A glutamate in a loop just past the end of a helix marks this site on the DUF3253 domain-containing protein from Hoeflea, with a leucine-bearing helix and a proline-rich loop nearby. The binder was a nanobody, numbered here sequentially along its chain. All the structures and binding effects that follow were predicted by computation, and none was measured.

Target sequence: MTILDLLSKAGPGKSISPSDAARALAGSDERQWSRLMKPLRQVAIEMARAGEIEIRRKGKTVDPGDFRGVYRLALPGIPPADARP

Starting nanobody: QVKLQESGGGLVQPGGSLRLSCASSVPLSSINVMGWYRQAPGKQRELVAGIIRSGITYYADSVKGRFTISRDDAKNTVFLQMNSLTTEDTAVYYCNARIRESGPVRQYWGQGTQVTVSS

Predicted starting complex, target first:
Amino acid sequence: MTILDLLSKAGPGKSISPSDAARALAGSDERQWSRLMKPLRQVAIEMARAGEIEIRRKGKTVDPGDFRGVYRLALPGIPPADARP
Amino acid sequence: QVKLQESGGGLVQPGGSLRLSCASSVPLSSINVMGWYRQAPGKQRELVAGIIRSGITYYADSVKGRFTISRDDAKNTVFLQMNSLTTEDTAVYYCNARIRESGPVRQYWGQGTQVTVSS
């Protein structure tokens, strides 16, 4: 089971939190899933840099190389700003 | 640069099917994510379906179960099979490619192909 599998089940209008992803990967035991939080962040950054997911804060896509605080993961689905009518 | 050419749009009756094609000027193995988007009159462009280089596919809720995205690496082409069409599917459909280069991810768009579902 991967981050992409989890996002695919959630769908392209939806996001998941890193803790939800960690629980889905490691189960409900906080001691187990909390250990995934750091490596999960690194994987998410790498995937977002490759354009395979988006990292969002407060509903907006952020630079995966320069963000802090609470974040969510999502499938790519928002058109770029220059594509708006 | 990368050029994307959509084809296969047209006029179809409700309940009908269409298959859209998106030909890429570069190998699909060099593209991280391919996607289909659509824009109906008076609405914002929305994602319809995506396929990641790994083979994982994903769909908007409104089309799940009716549309299928697929690819043929030998033909450098991504497809959107659209079944059980309704008037709500009428839109211009755009192909999109997301590519990681040495810097940031870049997006490329096709010119669009019109799909009209009408009696």

In the starting model, the nanobody's Asn32 and Val33 in CDR1 lay against the target's Ala50 and Glu52, respectively. CDR2 covered target residues Leu4, Pro12, Glu52 and Leu75, while CDR3 spanned the stretch from Arg49 to Gly51 and reached Glu54 and Pro76. From the framework, Leu47 met the target's Pro12 and Trp109 its Pro79. Each round made substitutions in the best design up to that point, called here the parent sequence.

Round 1 changed Ser54 to Arg in CDR2, and predicted binding to the target stayed about the same. The serine had only grazed the target's Leu4, whereas the arginine formed a salt bridge with its Glu52. The binder's Gln107 also came to rest on the target's Pro79. An exposed ion pair often earns little more than it costs to strip water from both charges, which may have been the case here. The substitution was not kept.

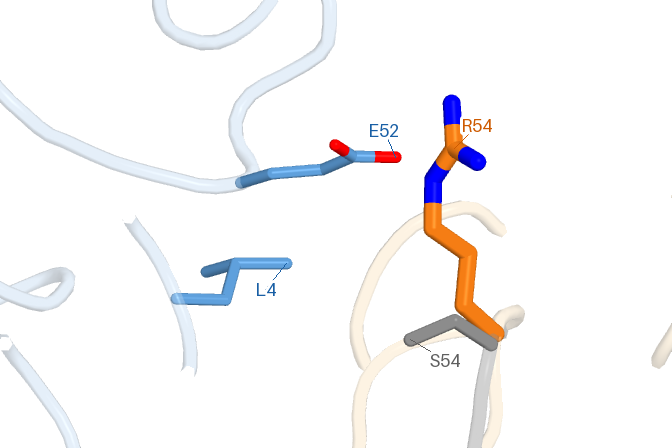
Ser54 to Arg beside the target's Leu4 and Glu52, with the old side chain in gray, the new one in orange and target residues in blue. In every panel, a dashed line is a polar contact in that particular model; some don't hold up in repeat predictions, and the text doesn't count them.

Round 2 combined Val33 to Ala in CDR1, Ile52 to Tyr in CDR2 and Gln107 to Asp in CDR3. According to the prediction, this variant bound worse than the parent sequence. Val33 had leaned on the target's Glu52, Ile52 on both Leu4 and Glu52, and Gln107 had just brushed Pro80. The variant could not be placed on the target with confidence, so there were no new contacts to read and no way to apportion blame. All three were dropped.

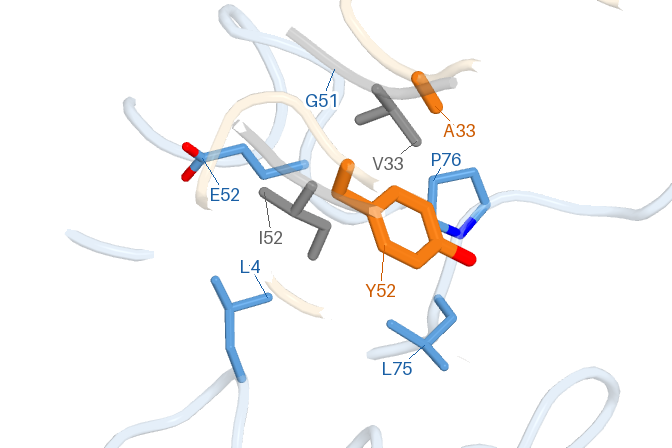
Ile52 to Tyr and Val33 to Ala, with the target's Leu4, Gly51, Glu52, Leu75 and Pro76.

Round 3 took Tyr58 to Lys in CDR2, and the resulting binder was expected to engage the target less tightly. The tyrosine had rested against the target's Pro12 and Leu75 and hydrogen-bonded to the backbone of Pro76. With lysine, no reliable binding mode emerged. Aromatic rings sit well against prolines, and a flexible, charged chain was presumably a poor replacement on this nonpolar patch. Tyr58 stayed.

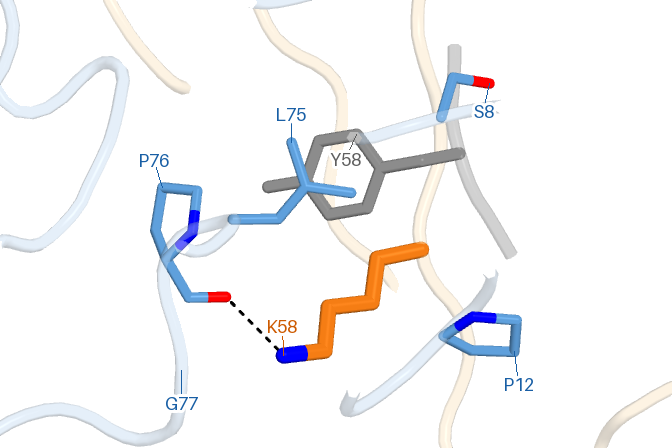
Tyr58 to Lys, with the target's Ser8, Pro12, Leu75, Pro76 and Gly77.

In round 4, after Arg106 to Gly in CDR3, the predicted affinity was much higher. Neither residue made a lasting contact with the target. Elsewhere, the binder's Asn32 gained a hydrogen bond to the target's Glu52, and Val105 settled against its Arg49. Glycine permits backbone angles that other residues resist and may have let CDR3 seat better, but the contacts did not establish the cause. This variant became the parent sequence.

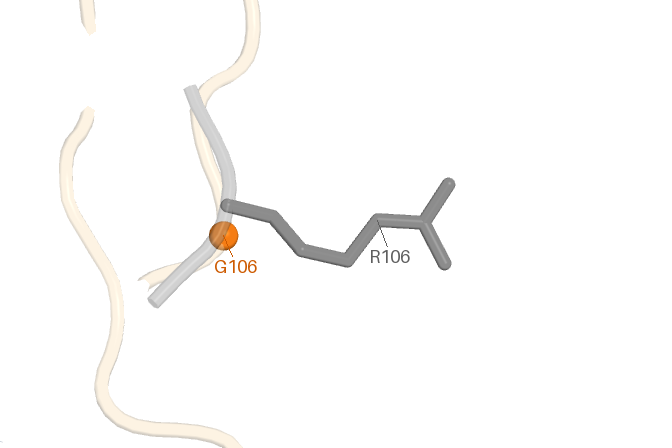
Arg106 to Gly, with no target residue near enough to be drawn.

Round 5 introduced Tyr58 to Pro, and the computed affinity fell steeply. In the parent sequence the tyrosine contacted the target's Pro12, Leu75 and Pro76 and kept its hydrogen bond to the Pro76 backbone. The proline variant had no dependable position on the target. As with lysine, losing the ring was a plausible cause, and proline may also have distorted the binder's backbone. It was discarded.

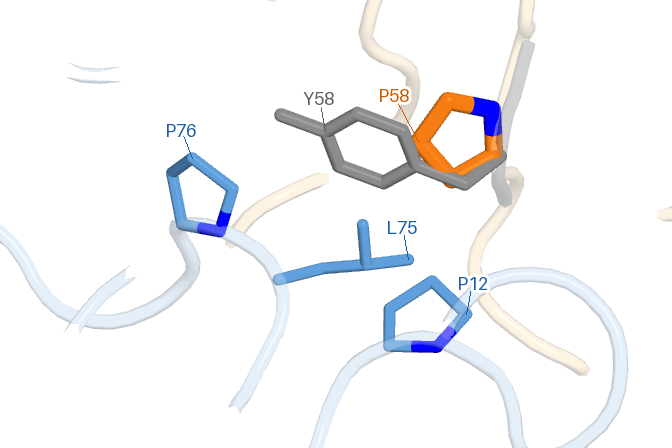
Tyr58 to Pro, with the target's Pro12, Leu75 and Pro76.

Round 6 changed Gln107 to Tyr in CDR3, and the predicted effect was much stronger binding. Glutamine had contacted only the target's Pro80, but tyrosine lay across both Pro79 and Pro80, and a flat ring on consecutive prolines probably supplied much of the gain. The binder's Asn32, Val33 and Tyr37 also picked up contacts with the target's Glu52, Pro76 and Ile78, respectively. In exchange, its Arg45 left Pro85, its Leu47 left Gly77, and Tyr58 lost its hydrogen bond. Tyr107 joined Gly106 in the parent sequence.

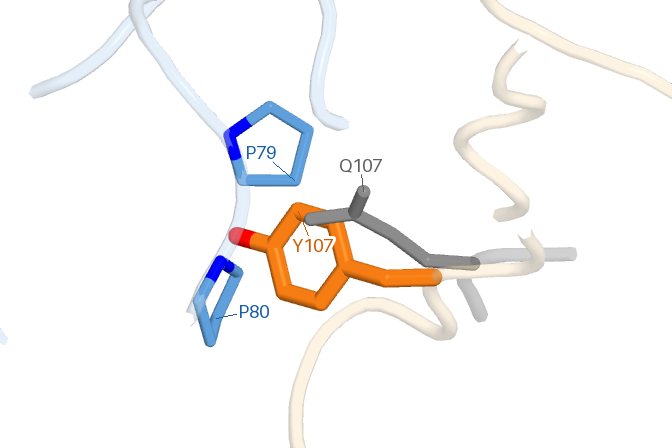
Gln107 to Tyr, with the target's Pro79 and Pro80.

Round 7 tried Ser54 to Gln, for which modelled binding was essentially unchanged. Where serine had skimmed the target's Leu4, glutamine hydrogen-bonded to its Glu52. Neither a charged nor a neutral partner for that glutamate had made a clear difference from this position, suggesting that such bonds merely replaced ones made with water. Serine was retained.

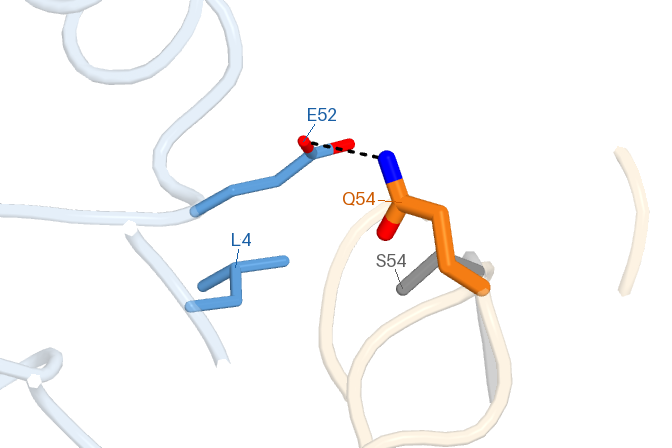
Ser54 to Gln, with the target's Leu4 and Glu52.

Round 8 made Ile52 to Trp, and the prediction put this variant far below the parent sequence in binding. The isoleucine had sat against the target's Leu4 and Glu52. The tryptophan instead met Pro12, Leu75, Pro76 and Ile78, hydrogen-bonding to the Pro76 backbone, and the whole nanobody shifted. Its Asn32, Val33 and Tyr37 found new partners along the proline-rich loop, but Asn32 lost its hold on the target's Ala50 and Glu52. In this background the bulky indole seemed to be accommodated only at the expense of the original arrangement, and it was not carried forward.

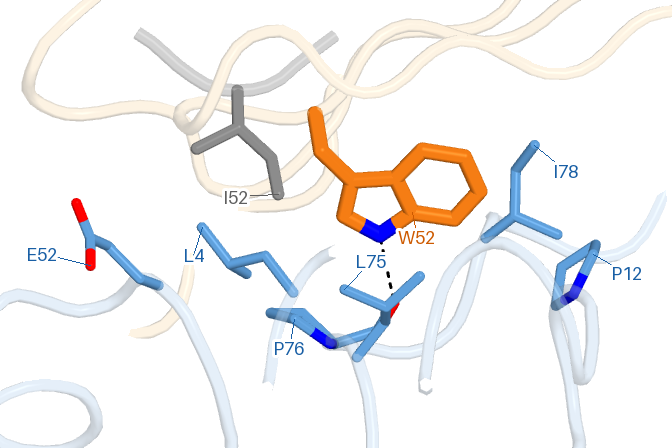
Ile52 to Trp, with the target's Leu4, Pro12, Glu52, Leu75, Pro76 and Ile78.

Round 9 changed Arg98 to Ser in CDR3, giving a binder predicted to hold the target far less tightly. The arginine had formed a salt bridge with the target's Glu54, lain along Pro76 and hydrogen-bonded to the backbone of Gly77. Serine scarcely reached Gly77. The nanobody moved, gaining contacts around the target's Pro76 and Gly77 while the binder's Asn32 came away from Ala50 and Glu52. The long side chain had apparently helped to fix the orientation, and it was left in place.

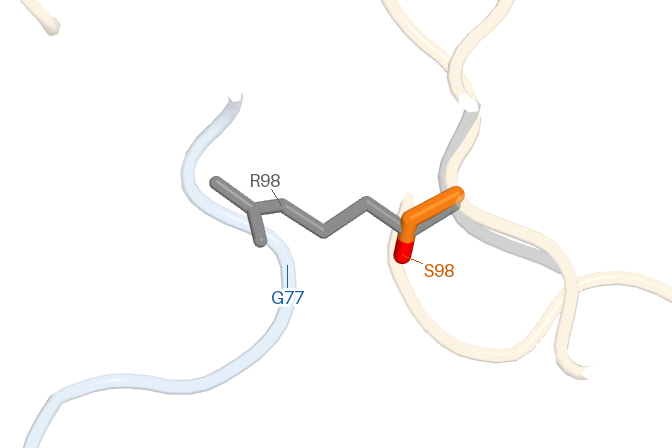
Arg98 to Ser near the target's Gly77, with the old binder superimposed on the new pose.

In round 10, after Tyr58 to Thr, the expected affinity was much lower. By then the tyrosine was resting on the target's Leu75 and Pro76 without its hydrogen bond, yet replacing it again left the complex without a credible pose. That pointed to the ring's broad surface as the feature that lysine, proline and threonine all lacked. The parent sequence stood.

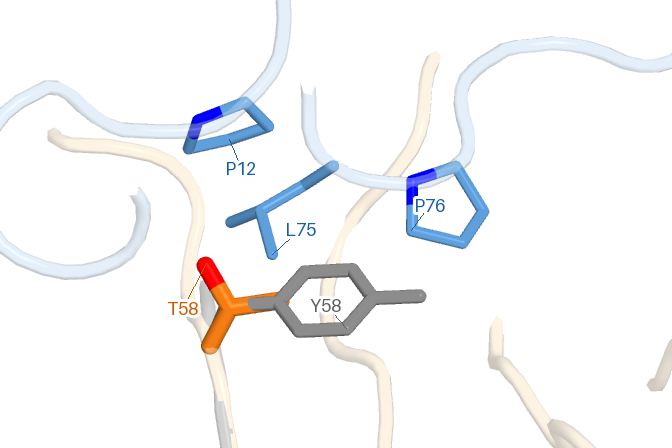
Tyr58 to Thr, with the target's Pro12, Leu75 and Pro76.

Round 11 put Arg100 to Phe into CDR3, and the computed affinity dropped sharply. The arginine had paired with the target's Glu46 while lying against Arg49 and Ala50 on the same helix. Phenylalanine kept only Ala50, and the binder's Val105 lost the target's Gly51. Nonpolar bulk seemed unable to stand in for a long side chain with a charged tip, and the substitution was set aside.

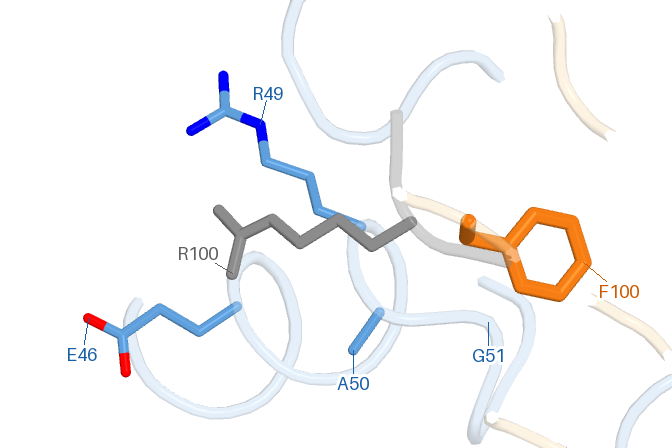
Arg100 to Phe, with the target's Glu46, Arg49, Ala50 and Gly51.

Round 12 tried Arg100 to Gly, whose expected effect was much weaker binding. The salt bridge to the target's Glu46 disappeared, and only glancing contact with Arg49 and Ala50 remained. The binder's Asn32 and Val33 also lost packing against the target's Glu52 and Pro76. Since a large ring and no side chain at all both fared badly, the arginine's charge and reach probably mattered more than size alone. Arg100 was kept.

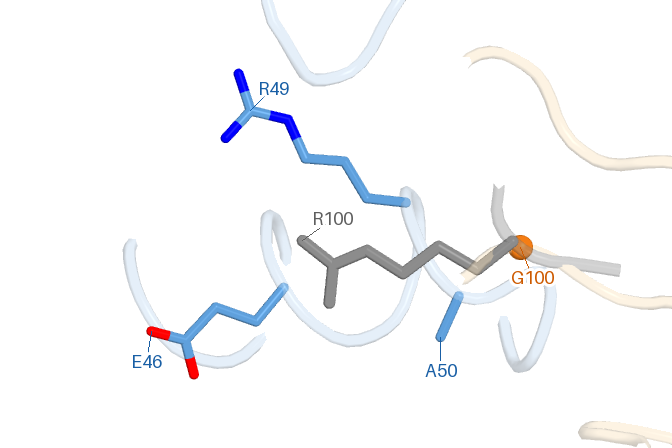
Arg100 to Gly, with the target's Glu46, Arg49 and Ala50.

Round 13 changed Arg98 to Thr, and modelled binding deteriorated greatly. In place of the arginine's contacts with the target's Glu54, Pro76 and Gly77, threonine managed only a light touch on Pro79. The binder's Arg100 also lost its salt bridge to Glu46, and its Val105 parted from Gly51. Like serine, threonine appeared too short for the job, and it was not adopted.

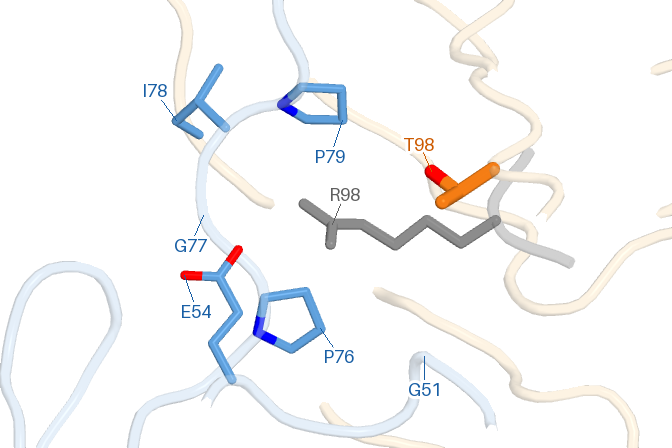
Arg98 to Thr, with the target's Gly51, Glu54, Pro76, Gly77, Ile78 and Pro79.

Round 14 made Asn32 to Tyr in CDR1, a variant predicted to bind far worse than the parent sequence. The asparagine had nestled against the target's Ala50 and Glu52 and hydrogen-bonded to the latter. Tyrosine contacted Ala50 and Gly51 but gave up the glutamate. The binder's Val33 lost Glu52 too, and its Arg100 lost Glu46 and Ala50. The ring probably crowded a spot suited to a small polar residue, so Asn32 remained.

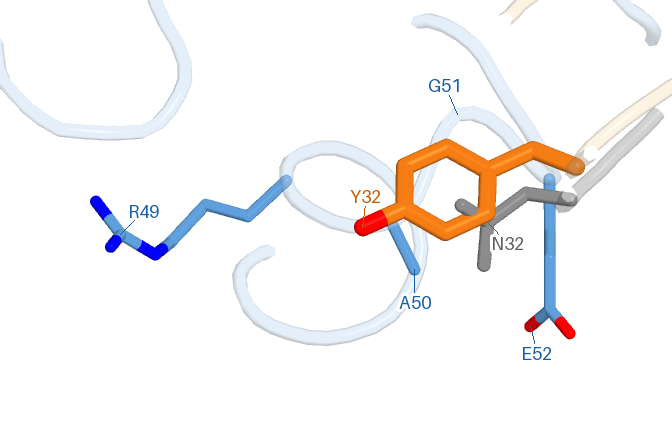
Asn32 to Tyr, with the target's Arg49, Ala50, Gly51 and Glu52.

Round 15 combined Thr57 to Ser in CDR2 with Arg100 to Leu and Pro104 to Arg in CDR3. In the model, this binder engaged the target less tightly than the parent sequence did. Thr57 had hardly reached the target's Ser8, whereas Ser57 made a backbone hydrogen bond to it. Position 104 had no stable contact before or after. Leu100 retained Ala50 but not Glu46 or Arg49, and the binder's Asn32, Val33 and Arg98 lost their respective links to the target's Ala50, Pro76 and Glu54. Earlier rounds made the loss of Arg100 the natural suspect, although this combination could not prove it. The parent sequence was unchanged.

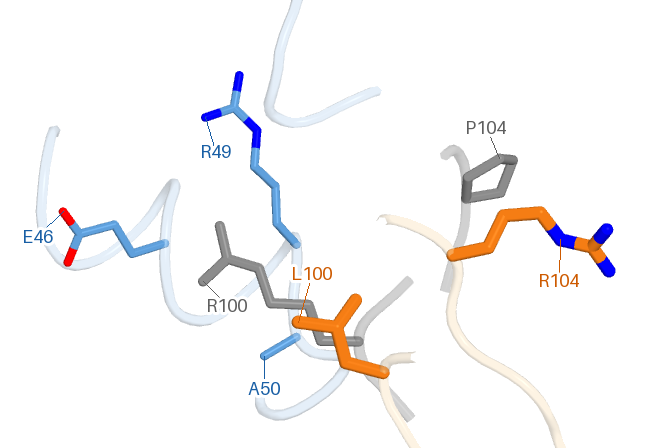
Arg100 to Leu and Pro104 to Arg, with the target's Glu46, Arg49 and Ala50.

Round 16 brought together Ile52 to Trp, Thr57 to Ser and Pro104 to Arg, after which the predicted affinity was higher. This time the tryptophan kept the isoleucine's contacts with the target's Leu4 and Glu52, adding Leu75 and a hydrogen bond to the Glu52 backbone. Ser57 again made its backbone hydrogen bond to the target's Ser8, and Arg104 lightly touched Arg49. The binder's Tyr58 gained Ser8 and its Arg98 gained Pro79, while the same links to Ala50, Pro76 and Glu54 were lost as in round 15.

Tryptophan alone had fared badly in the same parent sequence, so one or both companion substitutions evidently changed how it fitted. The bond to Ser8 may have steadied CDR2, but no single substitution could be credited. All three were kept.

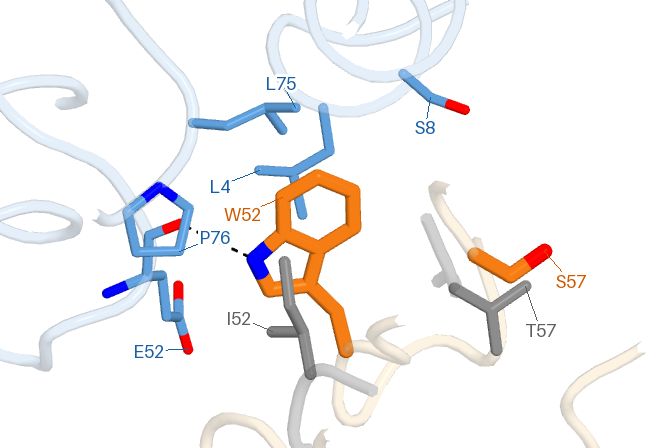
Ile52 to Trp and Thr57 to Ser, with the target's Leu4, Ser8, Glu52, Leu75 and Pro76.

The round 16 variant was the best design overall, carrying Trp52, Ser57, Arg104, Gly106 and Tyr107. It was predicted to bind far better than the starting nanobody, with a confidently modelled interface.

Final nanobody: QVKLQESGGGLVQPGGSLRLSCASSVPLSSINVMGWYRQAPGKQRELVAGIWRSGISYYADSVKGRFTISRDDAKNTVFLQMNSLTTEDTAVYYCNARIRESGRVGYYWGQGTQVTVSS

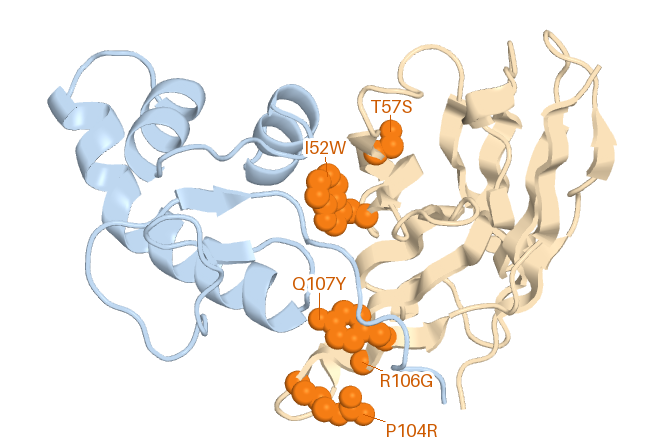
The final complex, with the target in pale blue, the binder in pale orange and the side chains that differ from the start as orange spheres.

For this target, the predictions favored aromatic rings along the proline-rich loop: the binder's Tyr58 on Leu75 and Pro76, and its Tyr107 on Pro79 and Pro80, with framework residues Tyr37 and Trp109 alongside. They also favored two arginines in CDR3. Arg100 reached the target's Glu46 despite lying close to the like-charged Arg49. Arg98 followed Pro76 and Pro79 and hydrogen-bonded to the Gly77 backbone, its salt bridge to Glu54 proving dispensable in the final model. The target's Glu52 was best met by a small polar Asn32, and glycine was preferred to arginine at binder position 106, away from direct contact.

The predictions argued against removing the ring at binder position 58, shortening Arg98, making position 100 uncharged or putting a bulky ring at position 32, and new polar bonds from position 54 offered no clear gain. Tryptophan at binder position 52 was favored only in the company of Ser57 and Arg104, where it covered the target's Leu4, Glu52 and Leu75 without pulling Asn32 off the glutamate.